The target is CpoB, a cell division coordinator from Gammaproteobacteria, and the binder is a 121-residue nanobody. The site lies toward the target's C-terminus and spans stretches of helix and their adjoining loops.

Target sequence: MNPKHAAGLVLLLGLGWGLAGTAPAGQGDLEARVTKLEQRLDSGALIEMMNTLDALQREVRELRGEVEMQGHALEQLRKRQHDLYLDIDRRLQALEAARTLPTAPAATPANSTAAPAAGAPQAPGGTGGQGATPEAIRAAYEKALAILHDGRYAEAAQAFTDFLARYPRNPYSDNAQYWLGETWYVSRDYDRALAEFTKVVQDYPDSPKVPDALLKIGFVQYEKKQWDAARRTLEAVVGRYPGTTAARLAARRLDRMKREGH

Starting nanobody: EVQLVESGGGVVQPGGSLRLSCAASGFTVRYANMYWYRQAAGIERELIARILVLPPPKYVDSVKGRFTISRDNSENTMYLQMNSLRAEDTGLYYCAASKFSTRSGRGIKYWGQGTLVTVSS

Backbone model:
């Protein structure tokens, strides 16, 4: 994965700083300088987002590799468990063979009542609509996500709303709630985005989506010019979720807010 | 190691007040998700109050207006102020907290051992 798209933007940022510095001649010149500074701030934010995206993509690659390694470790554990059961069977058969030898009366067999405690992660109890299967729930979720990826935001919002209503507690509920908030956020409906992201934090407080949802709440509060709320929310992201991409993005926004006098 | 230790339980008359404490170690309470649960005899443990990353704290309807959850970051302790206590408030009160795990990417919940509250005339 190559982060090639950042190089051109970095060069453009470096070049823009020297051209507008003239002696003040009037209000038109000052307005031009203010506009140029605003453009540089927007470009700086874009470059920061692109760098963060590249770092996130790198982190996803590393996590996928770790998941593959954990999958191999799990398979090795299953094989060891299987081999242990076969060894127990061999030892039990040897013990039974010793009892059938013409030397001793039958002894009480040793009882082995080891129930395997398979600690596989349990999907939350499915209480979806009648006839819902895990495959049907997954398909409905993926369909809603595809509508969002097509940029059909009104339809995506309806699809996620219908999904959450039809399947209120399922393995995708926290993800669907997050994407509903994101759908409103990209549509610039900040009131609805705030409400839906808040549900991620409140109804799924231990979900992996919570750091990102809390970050987006802070971003929405920033867009609504609720500076104290945004600062408190973004500080909570940094304090609660250290080492996450959300925490790094929150810290960068806090720095930007400090420079802006907020 | 994460540890939660409840204290402040006891016997109190109806209408009285108690303040429960939950002292935390192994993490900071400042940004933790923290919870109070109650278990009455013959009843499943129920969530009664929580303080999450976003204000305000939330309460089950039966304690709303009477109980107040709060935290003190300097003492790394969560509190439950219980006022206007009733006989049905009798039970074992548990503190719980979620600590974010960077490795798992999610909150991991931990429990205290509980403190007994008895409301009797």
């Amino acid at each position: 994965m190559n982060p090639k798209h950042a190089a051109g933007l970095v060069l453009l940022l470096g070049l823009g700083w020297g051209l507008a510095g003239t002696a003040p001649a009037g209000q038109g010149d000052l307005e031009a300088r203010v506009t140029k500074l605003e453009q540089r701030l927007d470009s700086g934010a874009l470059i920061e987002m692109m760098n963060t995206l590249d770092a996130l993509q790198r982190e996803v690659r590393e996590l996928r590799g770790e998941v593959e390694m954990q999958g191999h470790a799990l398979e090795q554990l299953r094989k060891r468990q299987h081999d242990l059961y076969l060894d127990i069977d061999r030892r039990l058969q040897a013990l039974e063979a010793a009892r059938t030898l013409p030397t001793a009366p039958a002894a009480t067999p040793a009882n082995s009542t080891a129930a395997p405690a398979a600690g596989a992660p349990q999907a939350p109890g499915g209480t979806g609509g009648q006839g819902a299967t895990p495959e049907a729930i997954r398909a409905a979720y993926e369909k809603a996500l595809a509508i969002l990826h097509d940029g059909r935001y009104a339809e995506a919002a309806q699809a996620f709303t219908d999904f959450l209503a039809r399947y209120p507690r399922n393995p995708y509920s926290d993800n669907a709630q997050y994407w509903l908030g994101e759908t409103w956020y990209v549509s610039r409906d900040y009131d609805r985005a705030l409400a839906e992201f808040t549900k991620v934090v409140q109804d799924y407080p231990d979900s992996p989506k919570v750091p990102d949802a809390l970050l987006k709440i802070g971003f929405v509060q920033y867009e609504k010019k609720q500076w104290d709320a945004a600062r408190r929310t973004l500080e909570a992201v940094v304090g609660r979720y250290p080492g996450t991409t959300a925490a790094r993005l929150a810290a960068r926004r806090l720095d930007r807010m400090k420079r802006e006098g907020h | 190691e994460v540890q939660l230790v409840e204290s402040g339980g006891g016997v109190v008359q109806p209408g009285g007040s108690l303040r429960l404490s939950c002292a935390a170690s192994g993490f900071t309470v400042r940004y933790a998700n923290m919870y109070w649960y109650r278990q009455a005899a013959g009843i499943e443990r129920e969530l009664i109050a929580r303080i999450l990353v976003l204000p305000p704290p939330k309460y089950v309807d039966s304690v709303k207006g009477r109980f107040t959850i709060s935290r003190d970051n300097s003492e790394n302790t969560m509190y439950l102020q219980m006022n206007s206590l009733r006989a049905e408030d009798t039970g074992l009160y548990y503190c719980a907290a979620s600590k974010f795990s960077t490795r798992s990417g999610r909150g991991i919940k931990y429990w205290g051992q509980g403190t007994l509250v008895t409301v009797s005339s």

On the target, the helices supply residues such as V201, Q202, L214 and R240, while the loops supply P205, D206 and Y241 through T244. Numbering is sequential along each chain, with no antibody scheme. All structures and outcomes here are computed, and none has been confirmed by experiment. Each mutant is compared with the parent sequence, meaning the best design so far.

## Mutant 1: Y31E/N33L

Here is the call for Y31E/N33L: predicted binding is far down. In the parent's CDR1, Y31 lies against target A236, G239 and R240, while N33 hydrogen-bonds to target R240 and the P205 backbone. The mutant has no reliable bound structure. Losing the ring, the amide or both could be responsible.

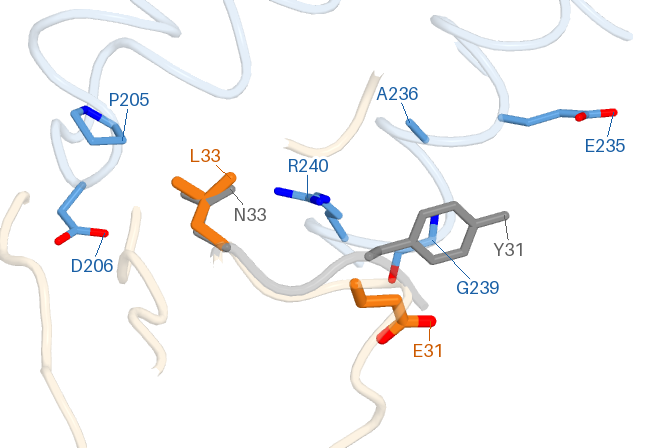
Y31E/N33L on the parent's pose near target P205, D206, A236 and R240, with old side chains gray, new ones orange and target residues blue. Throughout, dashed lines are the polar contacts of just the one model drawn; a bond that most other predictions lack is treated as absent in the text.

## Mutant 2: Y35L

Seemingly, the Y35L mutant's predicted affinity is far lower than the parent's. Y35 of CDR1 only grazes target P205 and D206, yet with leucine the nanobody cannot be placed with confidence. Such light contacts do not explain the drop; perhaps the ring supports the nanobody's own loops.

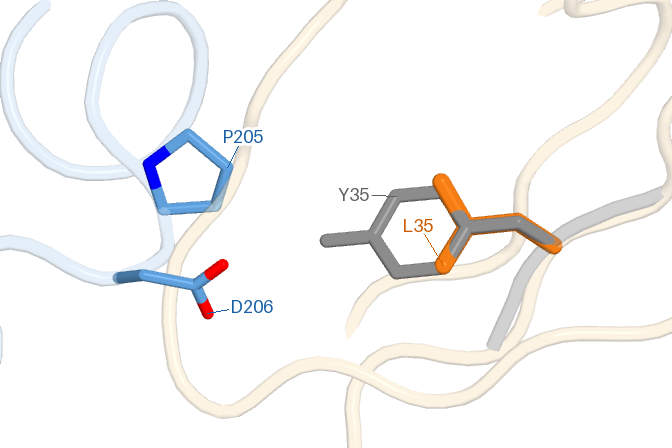
Y35L on the parent's pose, beside target P205 and D206.

## Mutant 3: Y31M/A32W

It seems that Y31M/A32W is very unfavorable to modelled binding. Methionine replaces the CDR1 ring resting on the target helix, and tryptophan adds bulk where A32 just reaches target R240. No convincing complex forms, and lost packing cannot be separated from possible crowding.

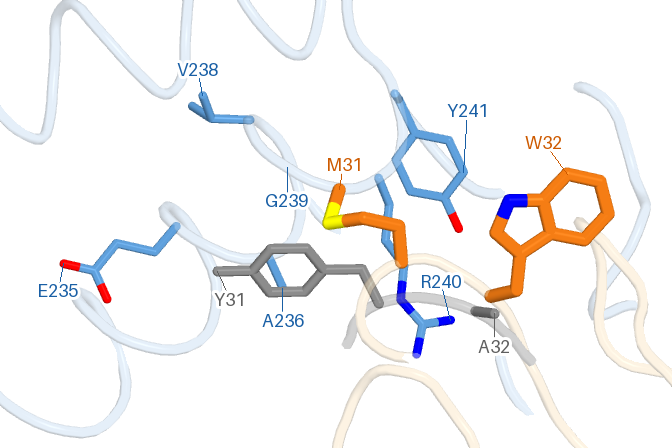
Y31M/A32W on the parent's pose, near target A236, G239, R240 and Y241.

## Mutant 4: R50T/G105M

The call for R50T/G105M is that computed binding falls steeply. R50 in CDR2 hydrogen-bonds to the backbone of target Q202, and G105 in CDR3 skims target S207 and P208. The mutant's placement is uncertain. Threonine may be too short for that bond, or methionine may disturb CDR3.

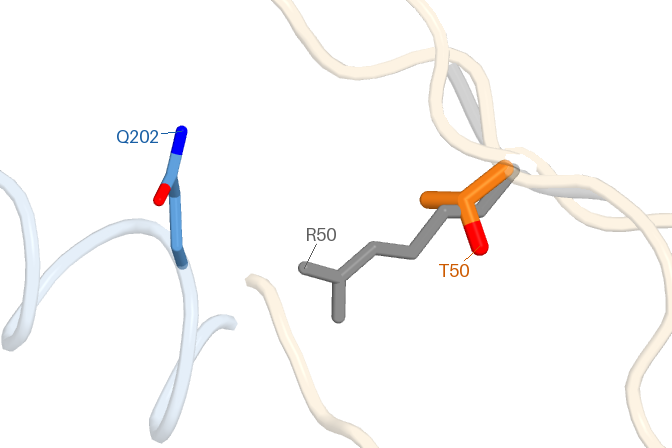
R50T on the parent's pose, beside target Q202.

## Mutant 5: V53W/K109F

The V53W/K109F mutant's expected affinity is much lower than the parent's. V53 in CDR2 nestles against target L214 and R240, whereas K109 in CDR3 hardly meets target D206. No dependable pose emerges. Tryptophan may overfill the valine's space, though either swap could do the damage.

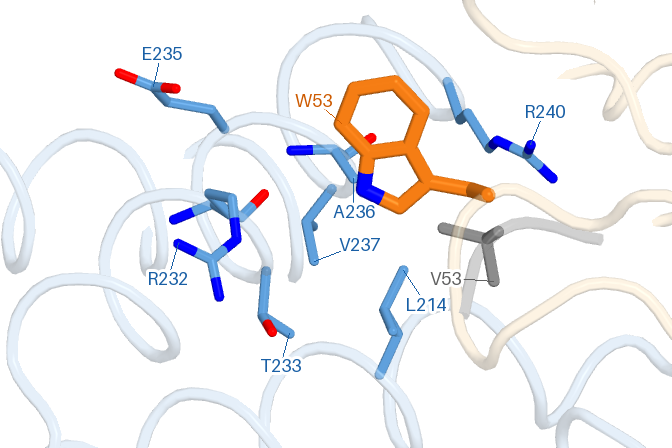
V53W on the parent's pose, among target L214, A236 and R240.

## Mutant 6: F100D

Placed in the parent sequence, F100D seems highly unfavorable to predicted binding. F100 in CDR3 presses against target P211, Y241 and T244, and the mutant lacks a credible docked position. A small, charged aspartate is probably a poor partner for a surface that the ring covers.

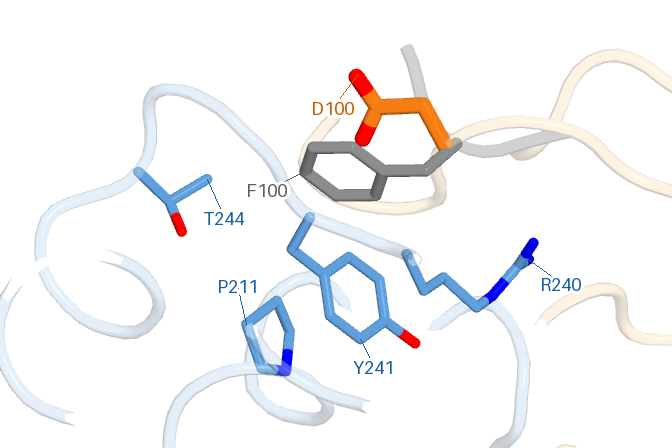
F100D with target P211, R240, Y241 and T244.

## Mutant 7: G105L

Here is the call for G105L: modelled binding is sharply down. The glycine's faint contact with target S207 and P208 does not explain why the pose becomes unreliable. Glycine allows backbone angles that other residues resist, and CDR3 may need them. This could also contribute to mutant 4.

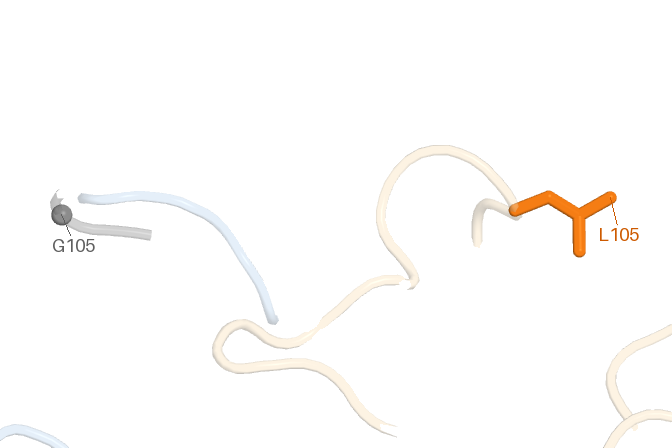
G105L on the parent's pose, with no target residue close enough to draw.

## Mutant 8: R50Y

Seemingly, R50Y has far lower computed affinity than the parent. Arginine donates a hydrogen bond to the target Q202 backbone, while tyrosine yields no trustworthy complex. Its rigid, neutral side chain probably cannot reproduce arginine's reach and geometry.

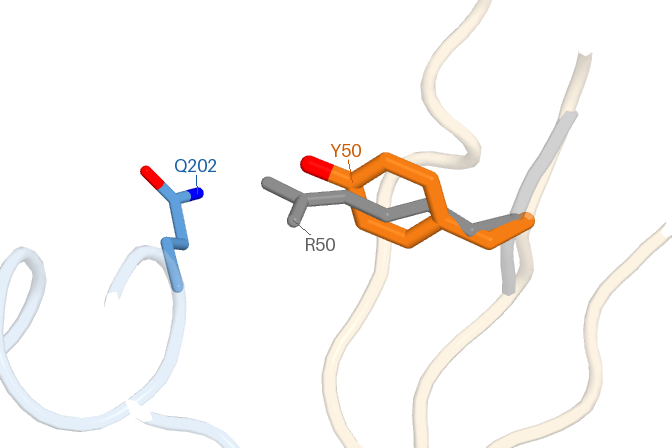
R50Y on the parent's pose, beside target Q202.

## Mutant 9: G107T

It seems that G107T is favorable to predicted binding. In CDR3, G107 makes a backbone-to-backbone hydrogen bond with target D206; threonine bonds to that residue through its side-chain hydroxyl instead.

The nanobody also shifts. Its R50 and the backbone of its L54 gain hydrogen bonds to target Q202, and its V53 trades target L214 for A236. Binder N33 loses its bond to target P205, as does binder K58 to target Q202. The gain may therefore reflect the whole rearrangement as well as the hydroxyl. G107T joins the parent sequence.

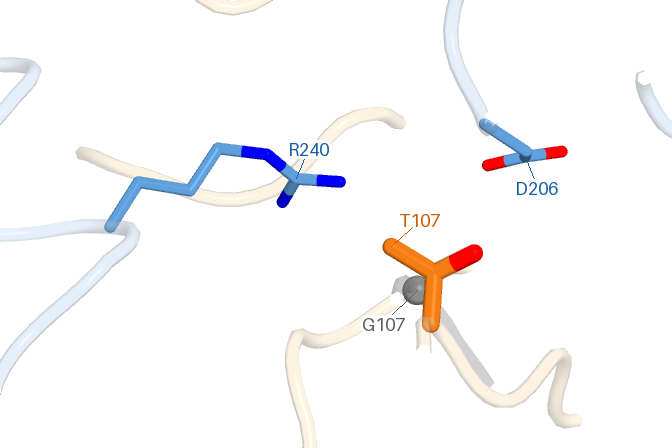
G107T with target D206 and R240, the old binder laid onto the new pose.

## Mutant 10: T102E

For T102E, the call is that predicted binding is down. T102 in CDR3 now only brushes target P242, and glutamate rests against it more fully as the pose moves. The added contact does not explain the decline, a reminder that touching more need not help. The parent stays unchanged.

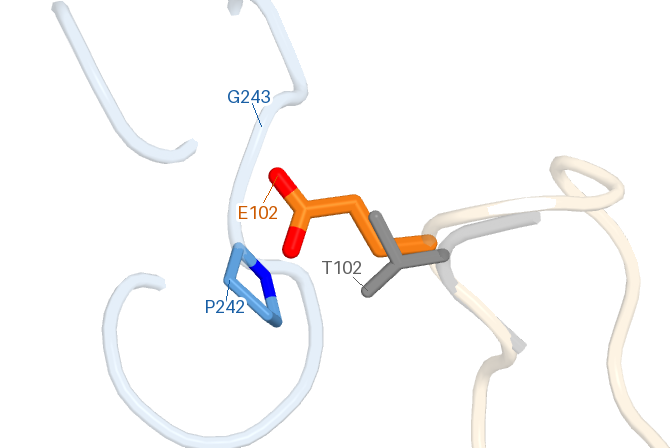
T102E with target P242 and G243, the old binder laid onto the new pose.

## Mutant 11: R50Y/R103S

The R50Y/R103S mutant's modelled affinity is far below the parent's. Binder R50 now bonds to both the backbone and side chain of target Q202, while R103 in CDR3 has no consistent target contact. The mutant finds no clear pose. Mutant 8 makes R50Y the likelier cause, although R103S is not tested alone.

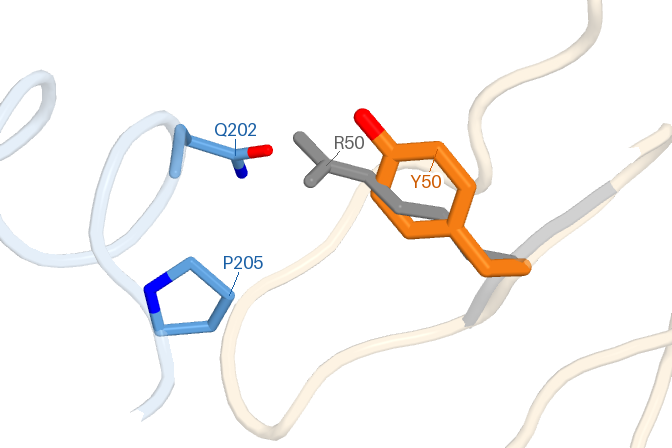
R50Y on the parent's pose, near target Q202 and P205.

## Mutant 12: F100Y

It seems that F100Y is about neutral for computed binding. Both rings lie against target Y241 and T244, although the pose shifts and binder T107 gains packing against target D206. The patch apparently accepts either aromatic, with no evident benefit from the hydroxyl. The parent keeps F100.

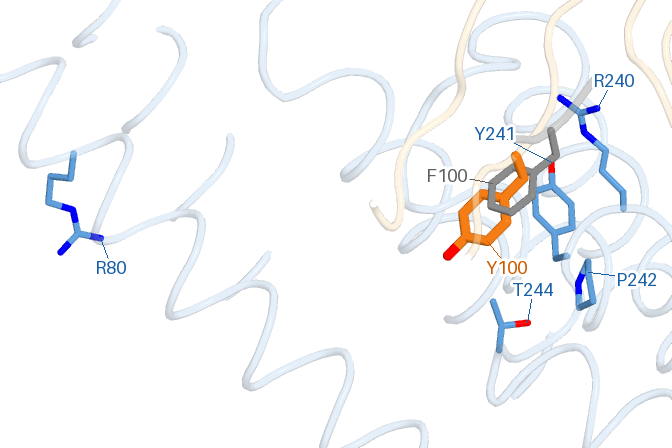
F100Y with target R240, Y241, P242 and T244.

## Mutant 13: T102W

Here is the call for T102W: expected binding is far down. Tryptophan, like threonine, scarcely meets target P242. The nanobody moves, and its T107 settles against target D206. These contacts leave the loss unexplained, though the large ring may distort CDR3.

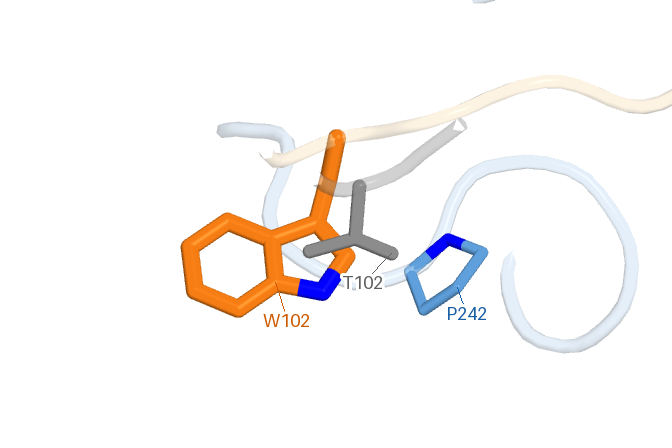
T102W beside target P242, the old binder laid onto the new pose.

## Mutant 14: S98Q

Seemingly, S98Q has much lower predicted affinity than the parent. S98 in CDR3 hydrogen-bonds to target R240 through both backbone and side chain, and the mutant cannot be docked reliably. Glutamine is also polar, so its extra length is a plausible problem.

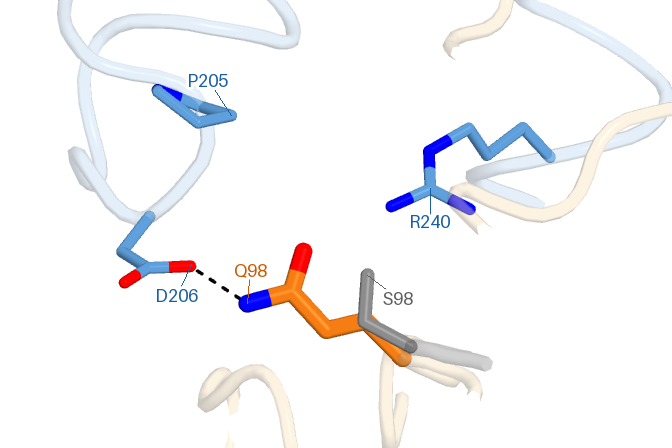
S98Q with target P205, D206 and R240.

## Mutant 15: Y31I/F100L

Y31I/F100L appears strongly unfavorable to modelled binding. Binder Y31 covers target E235, A236, G239 and R240, and binder F100 covers target Y241 and T244. With both rings replaced, no firm pose remains. Hydrophobicity alone seems insufficient at one or both positions.

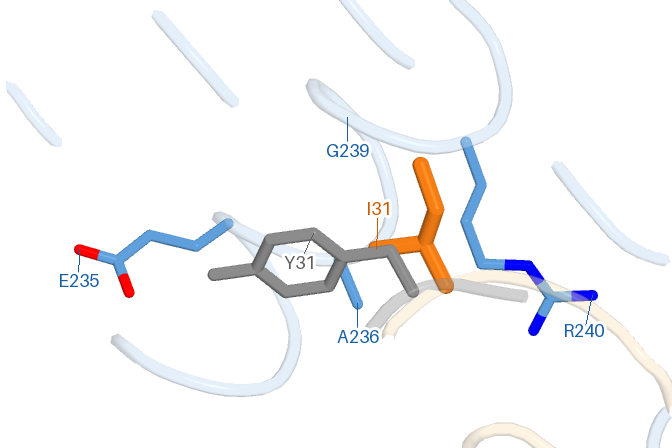
Y31I with target E235, A236, G239 and R240.

## Mutant 16: K99V/T102E

The call for K99V/T102E is that predicted binding is up. At CDR3 position 99, lysine and valine both just graze target R240. E102 lies against target P242 and G243, where threonine only brushes P242. The pose shifts, costing binder V53 its packing with target A236, L54 its packing with target T198, and S98 its side-chain bond to target R240.

T102E alone lowers predicted binding in this same parent, so K99V makes the difference when glutamate is present. Valine might reshape the loop or remove a competing attraction between K99 and E102, but its effect alone is unknown. Both swaps join the parent sequence.

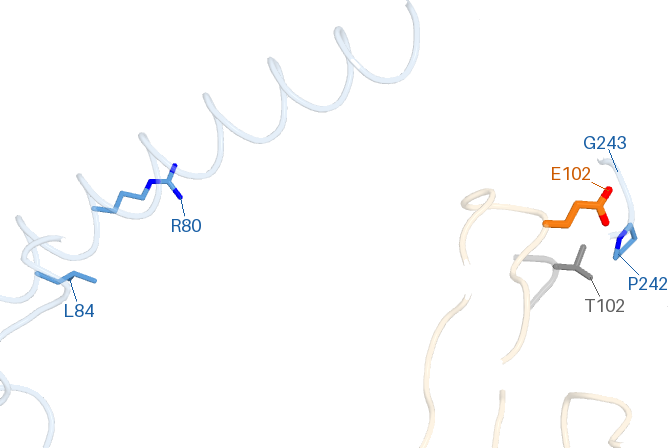
T102E with target R80, L84, P242 and G243.

## Mutant 17: L54E

The L54E mutant's computed affinity is far lower than the parent's. In CDR2, glutamate still touches target V201 and L214 but lacks leucine's backbone bond to target Q202. Binder N33 trades packing for new hydrogen bonds, while binder S98 and T107 lose bonds to target R240 and D206, respectively. The likely cost is holding a charge against nonpolar side chains, and the parent keeps L54.

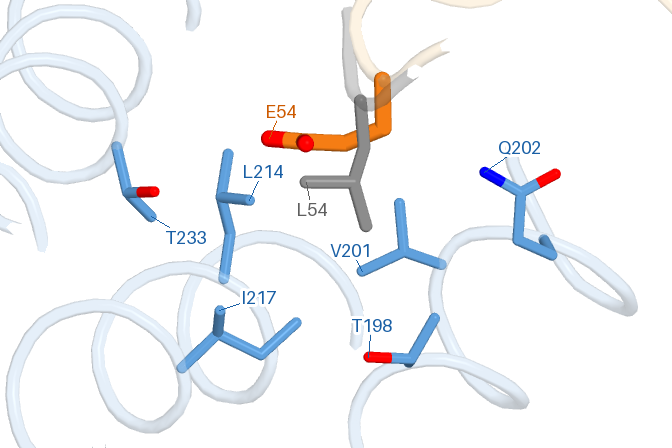
L54E among target T198, V201, Q202, L214 and I217.

## What this target wants

The best design carries K99V/T102E/G107T and is predicted to bind far better than the start, with a confidently modelled interface.

Final sequence: EVQLVESGGGVVQPGGSLRLSCAASGFTVRYANMYWYRQAAGIERELIARILVLPPPKYVDSVKGRFTISRDNSENTMYLQMNSLRAEDTGLYYCAASVFSERSGRTIKYWGQGTLVTVSS

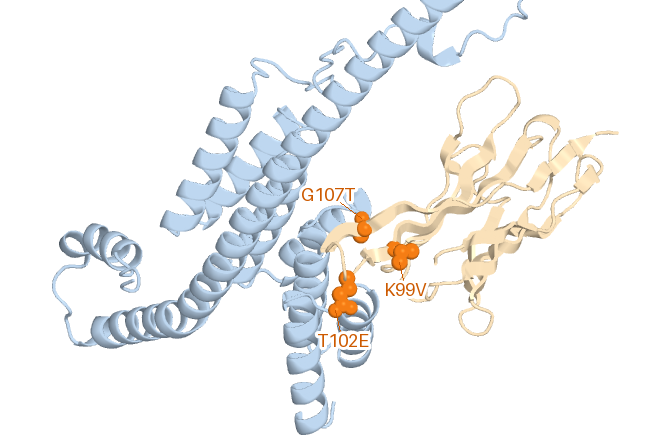
The final complex, with the target pale blue, the binder pale orange and the side chains that differ from the start as orange spheres.

The predictions favor aromatic rings at two binder positions: tyrosine at 31, against target A236, G239 and R240, and phenylalanine or tyrosine at 100, against target Y241 and T244. They also favor compact nonpolar residues in CDR2, with V53 on target R240 and L54 on target V201 and L214. Binder N33 and L52 add further packing. The evidence for Y31, N33 and V53 comes only from paired swaps, and L52 is untested.

Among polar contacts, they favor arginine at 50 for target Q202, and small hydroxyl side chains at 98 and 107 for target D206. Glutamate at 102 is favored only alongside valine at 99.

They disfavor acidic residues at binder positions 54 and 100, tyrosine at 50, glutamine at 98 and tryptophan at 102. They also favor leaving binder Y35 and G105 in place: both make little target contact, yet leucine at either sharply lowers predicted binding.